Designing a minibinder against a Myxococcota DUF218 domain-containing protein

The target is a DUF218 domain-containing protein from Myxococcota, possibly just one domain of it.

Target sequence: MFGWVTGCAHTMNLPPPSEAEAIVVLGNRPPVDESGQVRPELRARVEAGVQAYRRGLAPLMVMTGGPAPSGHVEAEVMKALAVELGVPASAIRVEGRSRDTIENARFTVELLCDGRPEPCRPSVIVVSTRHHLERAQRLFECAGAHVQLVPSALEVTGAHRMREGFVRLYYGFVDSCERARTAHSPEPTP

Starting binder, 63 residues: PIPFDPTDDPDFVHALEFMIRLFAEAGDAEGEAEARALLNDEADDPEETMRRLFPHFADQLAQ

Computed backbone of the complex, before any changes:
Amino acid sequence: MFGWVTGCAHTMNLPPPSEAEAIVVLGNRPPVDESGQVRPELRARVEAGVQAYRRGLAPLMVMTGGPAPSGHVEAEVMKALAVELGVPASAIRVEGRSRDTIENARFTVELLCDGRPEPCRPSVIVVSTRHHLERAQRLFECAGAHVQLVPSALEVTGAHRMREGFVRLYYGFVDSCERARTAHSPEPTP
Amino acid sequence: PIPFDPTDDPDFVHALEFMIRLFAEAGDAEGEAEARALLNDEADDPEETMRRLFPHFADQLAQ
């Protein structure tokens, strides 16, 4: 509890999360280093998600992230780490096909809504590194979710924030929200 | 702080691939070369490379 109050105050003005249907942890690549250990950024994301799970914020975790060039599936690496940290395997779903954040959002909402009657607007806590959260929120909302955000503990650099500027500009050009839509998305405003 | 790796975000990889095509079509050889350097993890200073590259990208999208 003290860590969240004393974190980067400029970037920590997010409201504290309330209960949701699922905690969704976004992958990062490569998932492991040359020694086979989970890379620090991905570990920090999983640890933040496990912490939210232990607080009872959702009964389900979804790890989302597909194949990396190394051949590892990001979501499977994340699941293995969460199990090692004490989360029951039965509480973890894997979304392992996604190749980017747009697909993280689409495939996670489709997974959560599979077999459920319409309308399905799943409530999720999205966990990622701070620079990634705003982009992830928008895409998950476009896919049909109600979104709360939890940042991982690691600090980002100005380079990470500058990279976000490129992705945002690219997303505006390619209509990333339309690409993130699912059958559960609200209708776009004409 | 997290070490910066320009290619650890597949959305940025997609943006770089898009930029390379955009710069090639526009005849911007410098922008193309710098975007390729980031994509291939060959930039000596990725942050400085991005700083130079951003106005090129924004200018091309405005056309």

The site centers on a helical stretch of the target from Gly158 to Phe173, flanked by polar residues including Arg29, Asp100, Thr101 and Arg135. Every structure and binding outcome described here is a computational prediction, not a measurement. Each trial makes one swap in the current lead, the best binder so far.

Trial 1. Ile2Ser alters the binder's opening loop, where isoleucine touches target Glu41, Leu154, Glu155 and His160 and shares a backbone hydrogen bond with Glu155. Introduced into the starting design, it produces a predicted loss in binding. Serine makes no lasting contact, and the neighboring loop contacts rearrange. It is probably too small and polar for this patch.

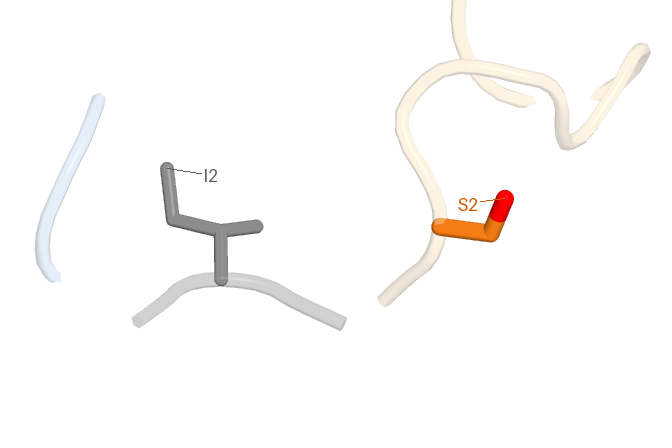
Ile2Ser, with the old binder overlaid on the new pose and no target residue near enough to draw; close-ups show old side chains gray, new ones orange and target residues blue. Dashes in these pictures mark polar contacts in a single prediction; the description keeps to bonds found in a majority of the models.

Trial 2. Phe12Asp replaces a ring in the binder's first helix that rests against target Arg163, Phe166 and Val167. Judged against the current lead, the variant's predicted hold is far looser. No reliable bound arrangement emerges, likely because a short, charged side chain cannot fill a largely hydrophobic space.

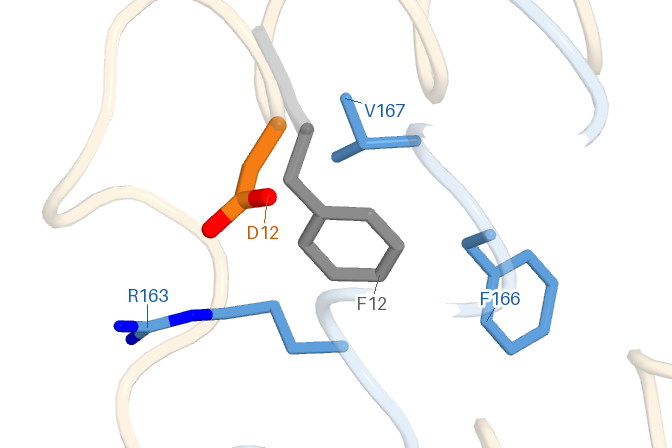
Phe12Asp, with target Arg163, Phe166 and Val167.

Trial 3. Phe18Ala removes another first-helix ring, which lies against target Tyr170 and Phe173. Following the swap, the complex is predicted to be more stable, and this variant becomes the current lead. Alanine reaches only Tyr170, which binder His14 stops touching, while binder Asp11 and Glu47 gain packing on target Arg135 and Gly158, respectively. Losing the bulk may let the binder settle more comfortably.

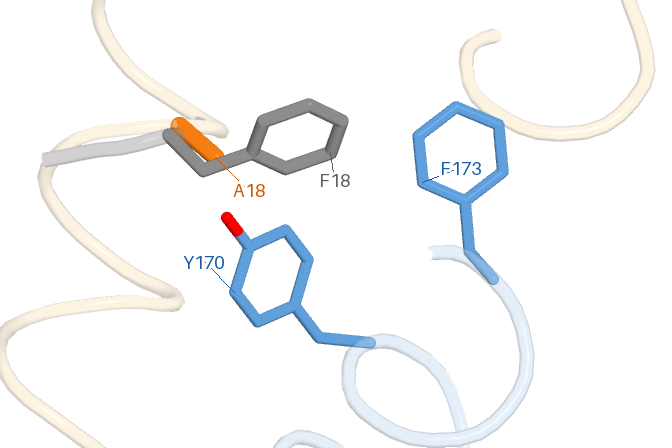
Phe18Ala, with target Tyr170 and Phe173.

Trial 4. Asp5Arg reverses a charge in the opening loop, at a residue whose backbone hydrogen-bonds to target Arg163. It produces a predicted gain in binding and is carried forward alongside Phe18Ala. The backbone bond persists and binder Pro6 adds another to Arg163, although binder Ile2 leaves target Glu155 and binder Asp9 loses its salt bridge to Arg163. The new arginine forms no salt bridge with the target, so the benefit may come from a repositioned loop.

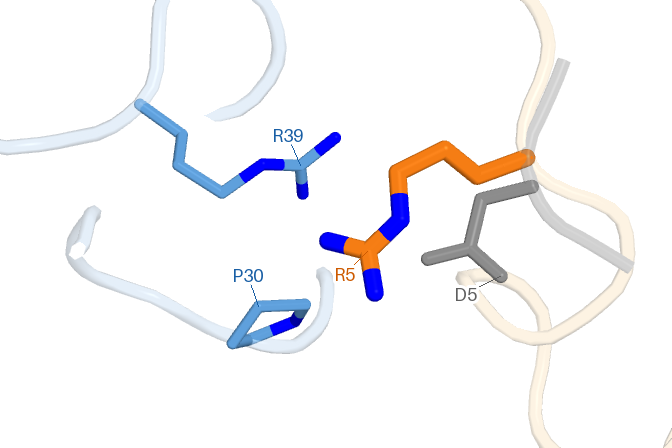
Asp5Arg, with target Pro30 and Arg39.

Trial 5. Glu34Leu changes a residue in the binder's second helix that has no consistent target contact. The variant's modelled hold is looser than the current lead's. Leucine also stays clear of the target, but packing shifts elsewhere, with binder Met19 leaving target Phe166 and binder Phe54 leaving Gly165. Any effect is presumably indirect.

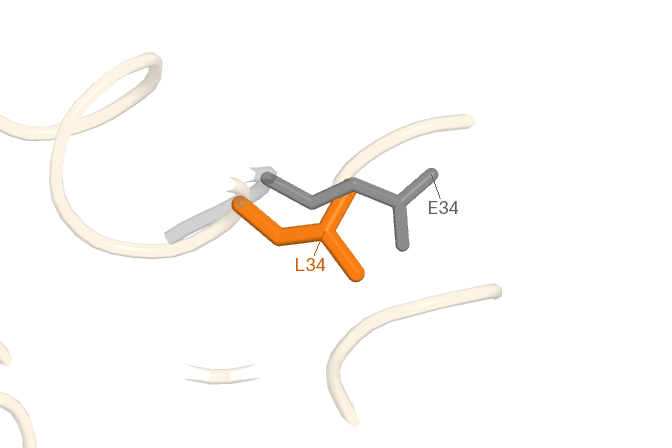
Glu34Leu, with no target residue close enough to show.

Trial 6. Ile2Pro revisits binder position 2, where isoleucine now rests on target Pro40 and Leu154. Following the swap, the computed complex is about equally stable, so isoleucine stays. Proline keeps only the Pro40 contact. Unlike serine, it is nonpolar, which may be enough here.

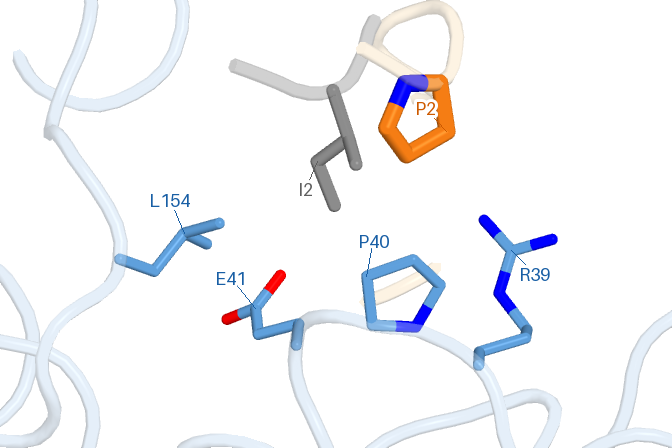
Ile2Pro, with target Arg39, Pro40, Glu41 and Leu154.

Trial 7. His14Tyr replaces a first-helix histidine that both touches and hydrogen-bonds to target Asp100. Introduced into the current lead, it produces a large predicted loss in binding. Tyrosine still touches Asp100 but without the hydrogen bond; binder Pro10 loses target Arg99, while binder Asp8 gains a backbone bond with target Arg29. The longer side chain probably cannot place its donor where histidine does.

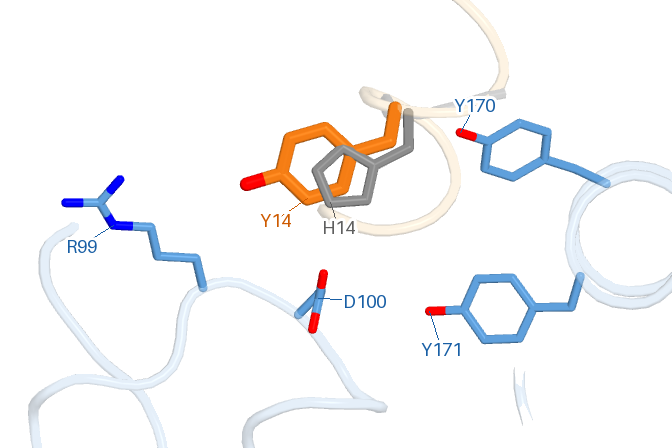
His14Tyr, with target Arg99, Asp100, Tyr170 and Tyr171.

Trial 8. Ile2Leu substitutes an isomer for the binder isoleucine lying on target Pro40 and Leu154. Against the current lead, the predicted hold is neither firmer nor looser, and the swap is not kept. Leucine retains Leu154 and trades Pro40 for Glu41, suggesting that nonpolar character matters more here than exact shape.

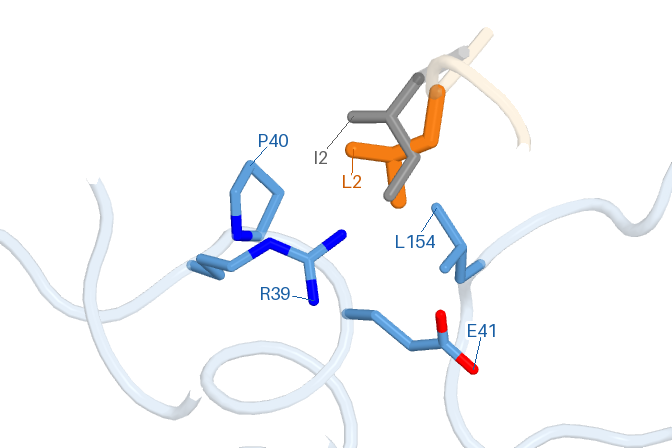
Ile2Leu, with target Arg39, Pro40, Glu41 and Leu154.

Trial 9. Glu47Asp shortens an acidic residue in the binder's third helix that meets target Gly158 and Ala159. Afterward, the modelled complex is about as stable as before, and glutamate remains. Aspartate reaches only Ala159, so the Gly158 contact seems to contribute little.

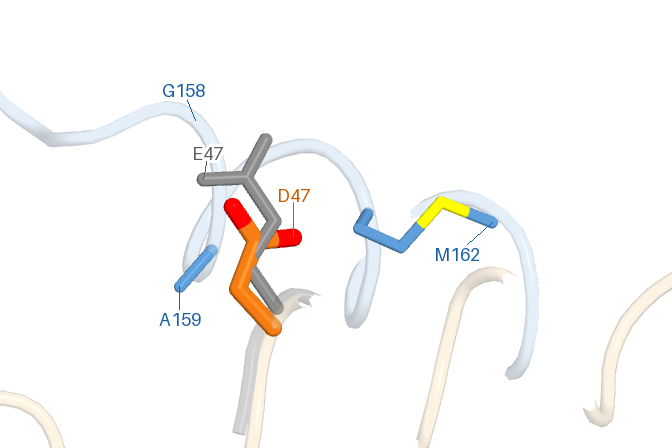
Glu47Asp, with target Gly158, Ala159 and Met162.

Trial 10. Phe4Lys replaces a ring in the opening loop that sits against target Ala159, His160 and Arg163. It produces a large predicted loss in binding. The variant has no dependable placement on the target. Lysine lacks the flat packing surface and would bring positive charge near Arg163, and either could be responsible.

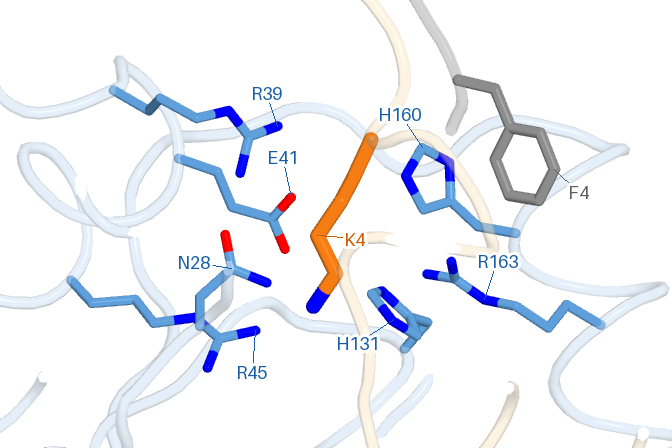
Phe4Lys overlaid on the earlier design's pose, with target residues including Glu41, His160 and Arg163.

Trial 11. Phe54Asp changes a third-helix residue that covers target Gly165, Phe166 and Leu169. Compared with the current lead, the variant's computed hold is much looser. Aspartate only grazes Phe166, and binder Asp11 and Glu47 lose packing on target Thr101 and Gly158, respectively. As at position 12, a small charged group appears unsuited to this hydrophobic face.

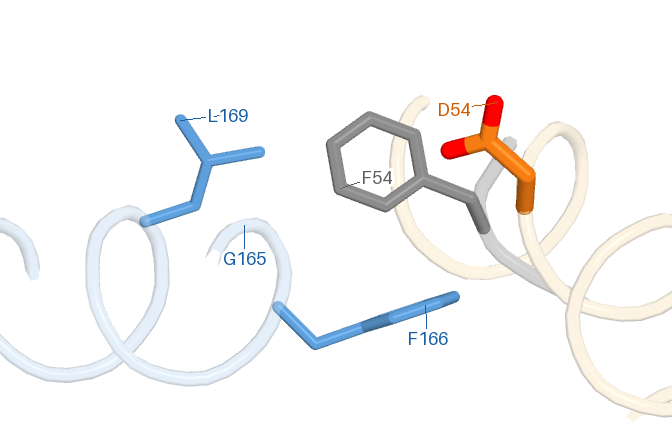
Phe54Asp, with target Gly165, Phe166 and Leu169.

Trial 12. Pro6Gln replaces the loop proline whose backbone hydrogen-bonds to target Arg163. Following the swap, the complex is predicted to be less stable. Both binder residues 5 and 6 lose their bonds to Arg163, and binder Phe4 leaves target Ala159 and His160, despite some new packing elsewhere. Proline's rigidity probably holds the loop in a useful shape.

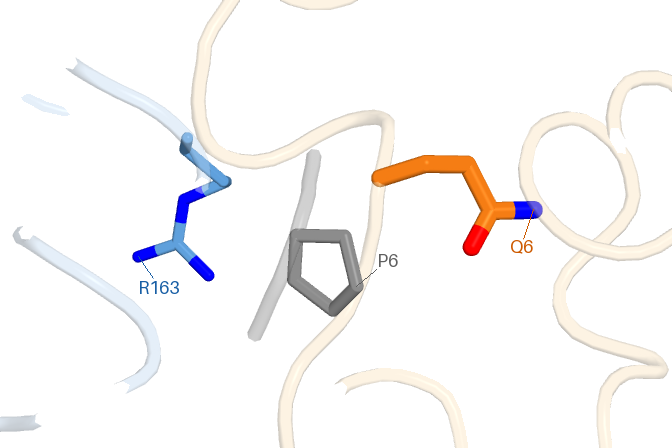
Pro6Gln, with target Arg163.

Trial 13. Asp11Ser alters a first-helix aspartate that forms a salt bridge with target Arg135, hydrogen-bonds to Thr101 and Tyr171, touches Val167 and lies near the like-charged Asp100. The swap produces a large predicted loss in binding. Serine keeps only packing on Val167 and Tyr171, while binder Pro10 loses target Arg99 and Asp100, and binder His14 loses its hydrogen bond. The carboxylate seems to organize a polar network worth more than any repulsion from Asp100.

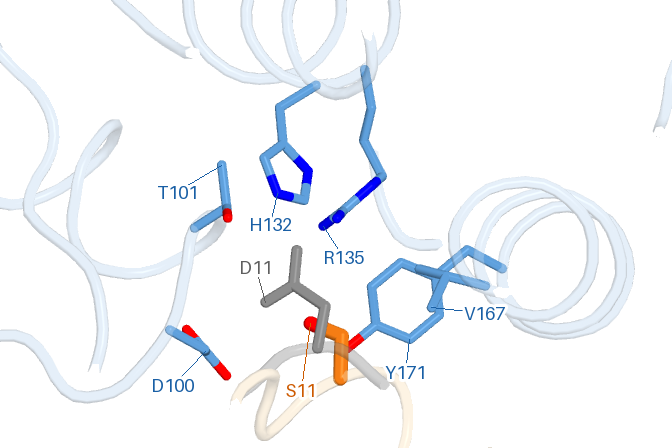
Asp11Ser, with target Asp100, Thr101, His132, Arg135, Val167 and Tyr171.

Trial 14. Leu22Ala trims a first-helix residue that makes no sustained contact with the target. Judged against the current lead, the predicted hold is far looser. Alanine makes no contact either, and the small shifts at binder Asp11 and His14 hardly explain the drop. Leucine may support the binder's own fold.

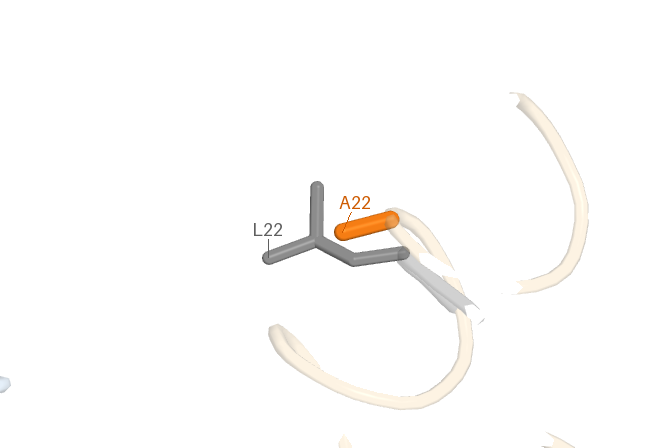
Leu22Ala, with no target residue within drawing range.

Trial 15. Ala58Lys lengthens a third-helix residue that just brushes target Leu169. Following the swap, the modelled complex is about equally stable, and alanine is retained. Lysine packs against Leu169, presumably through its hydrocarbon stem, but the extra contact brings no evident benefit.

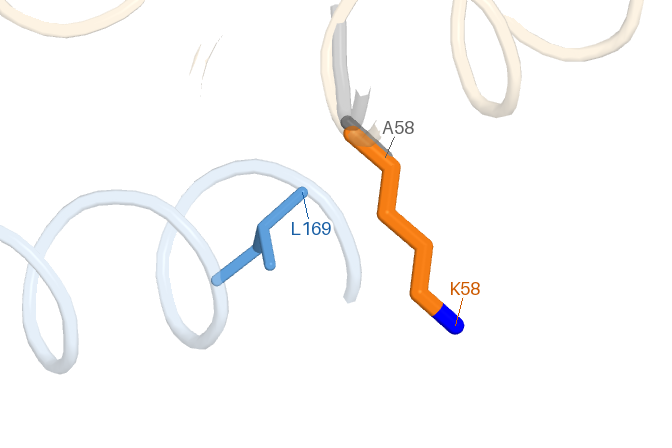
Ala58Lys, with target Leu169.

The best design overall carries Phe18Ala and Asp5Arg. It is predicted to bind better than the starting design, with a confidently modelled interface.

Final sequence: PIPFRPTDDPDFVHALEAMIRLFAEAGDAEGEAEARALLNDEADDPEETMRRLFPHFADQLAQ

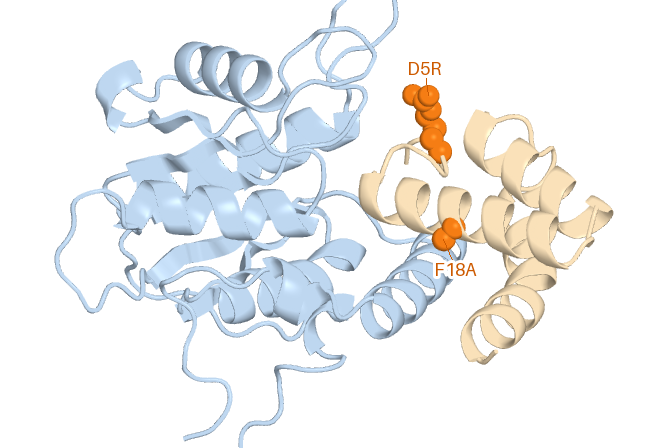
The whole final complex, with the target pale blue, the binder pale orange and side chains that differ from the start as orange spheres.

The predictions favor a binder that covers the target's helical face with hydrophobic side chains, notably Phe4 at target Ala159, His160 and Arg163, Phe12 at Phe166 and Val167, and Phe54 at Gly165, Phe166 and Leu169. Binder Met19, Met50, Leu53, Phe57 and Leu61 extend that cover, though they are untested. Beside it, the predictions favor precise polar partners: Asp11 for target Arg135, Thr101 and Tyr171, and His14 for target Asp100.

In the opening loop, they favor a nonpolar residue at position 2, arginine over aspartate at 5, and proline at 6, with the backbone bonded to target Arg163. Position 18 fares better with alanine than phenylalanine, while 47 and 58 tolerate the swaps tried. They argue against putting charges in place of the three tested anchoring rings, disturbing the polar network, or assuming that residues off the interface, such as binder Leu22 and Glu34, are free to change.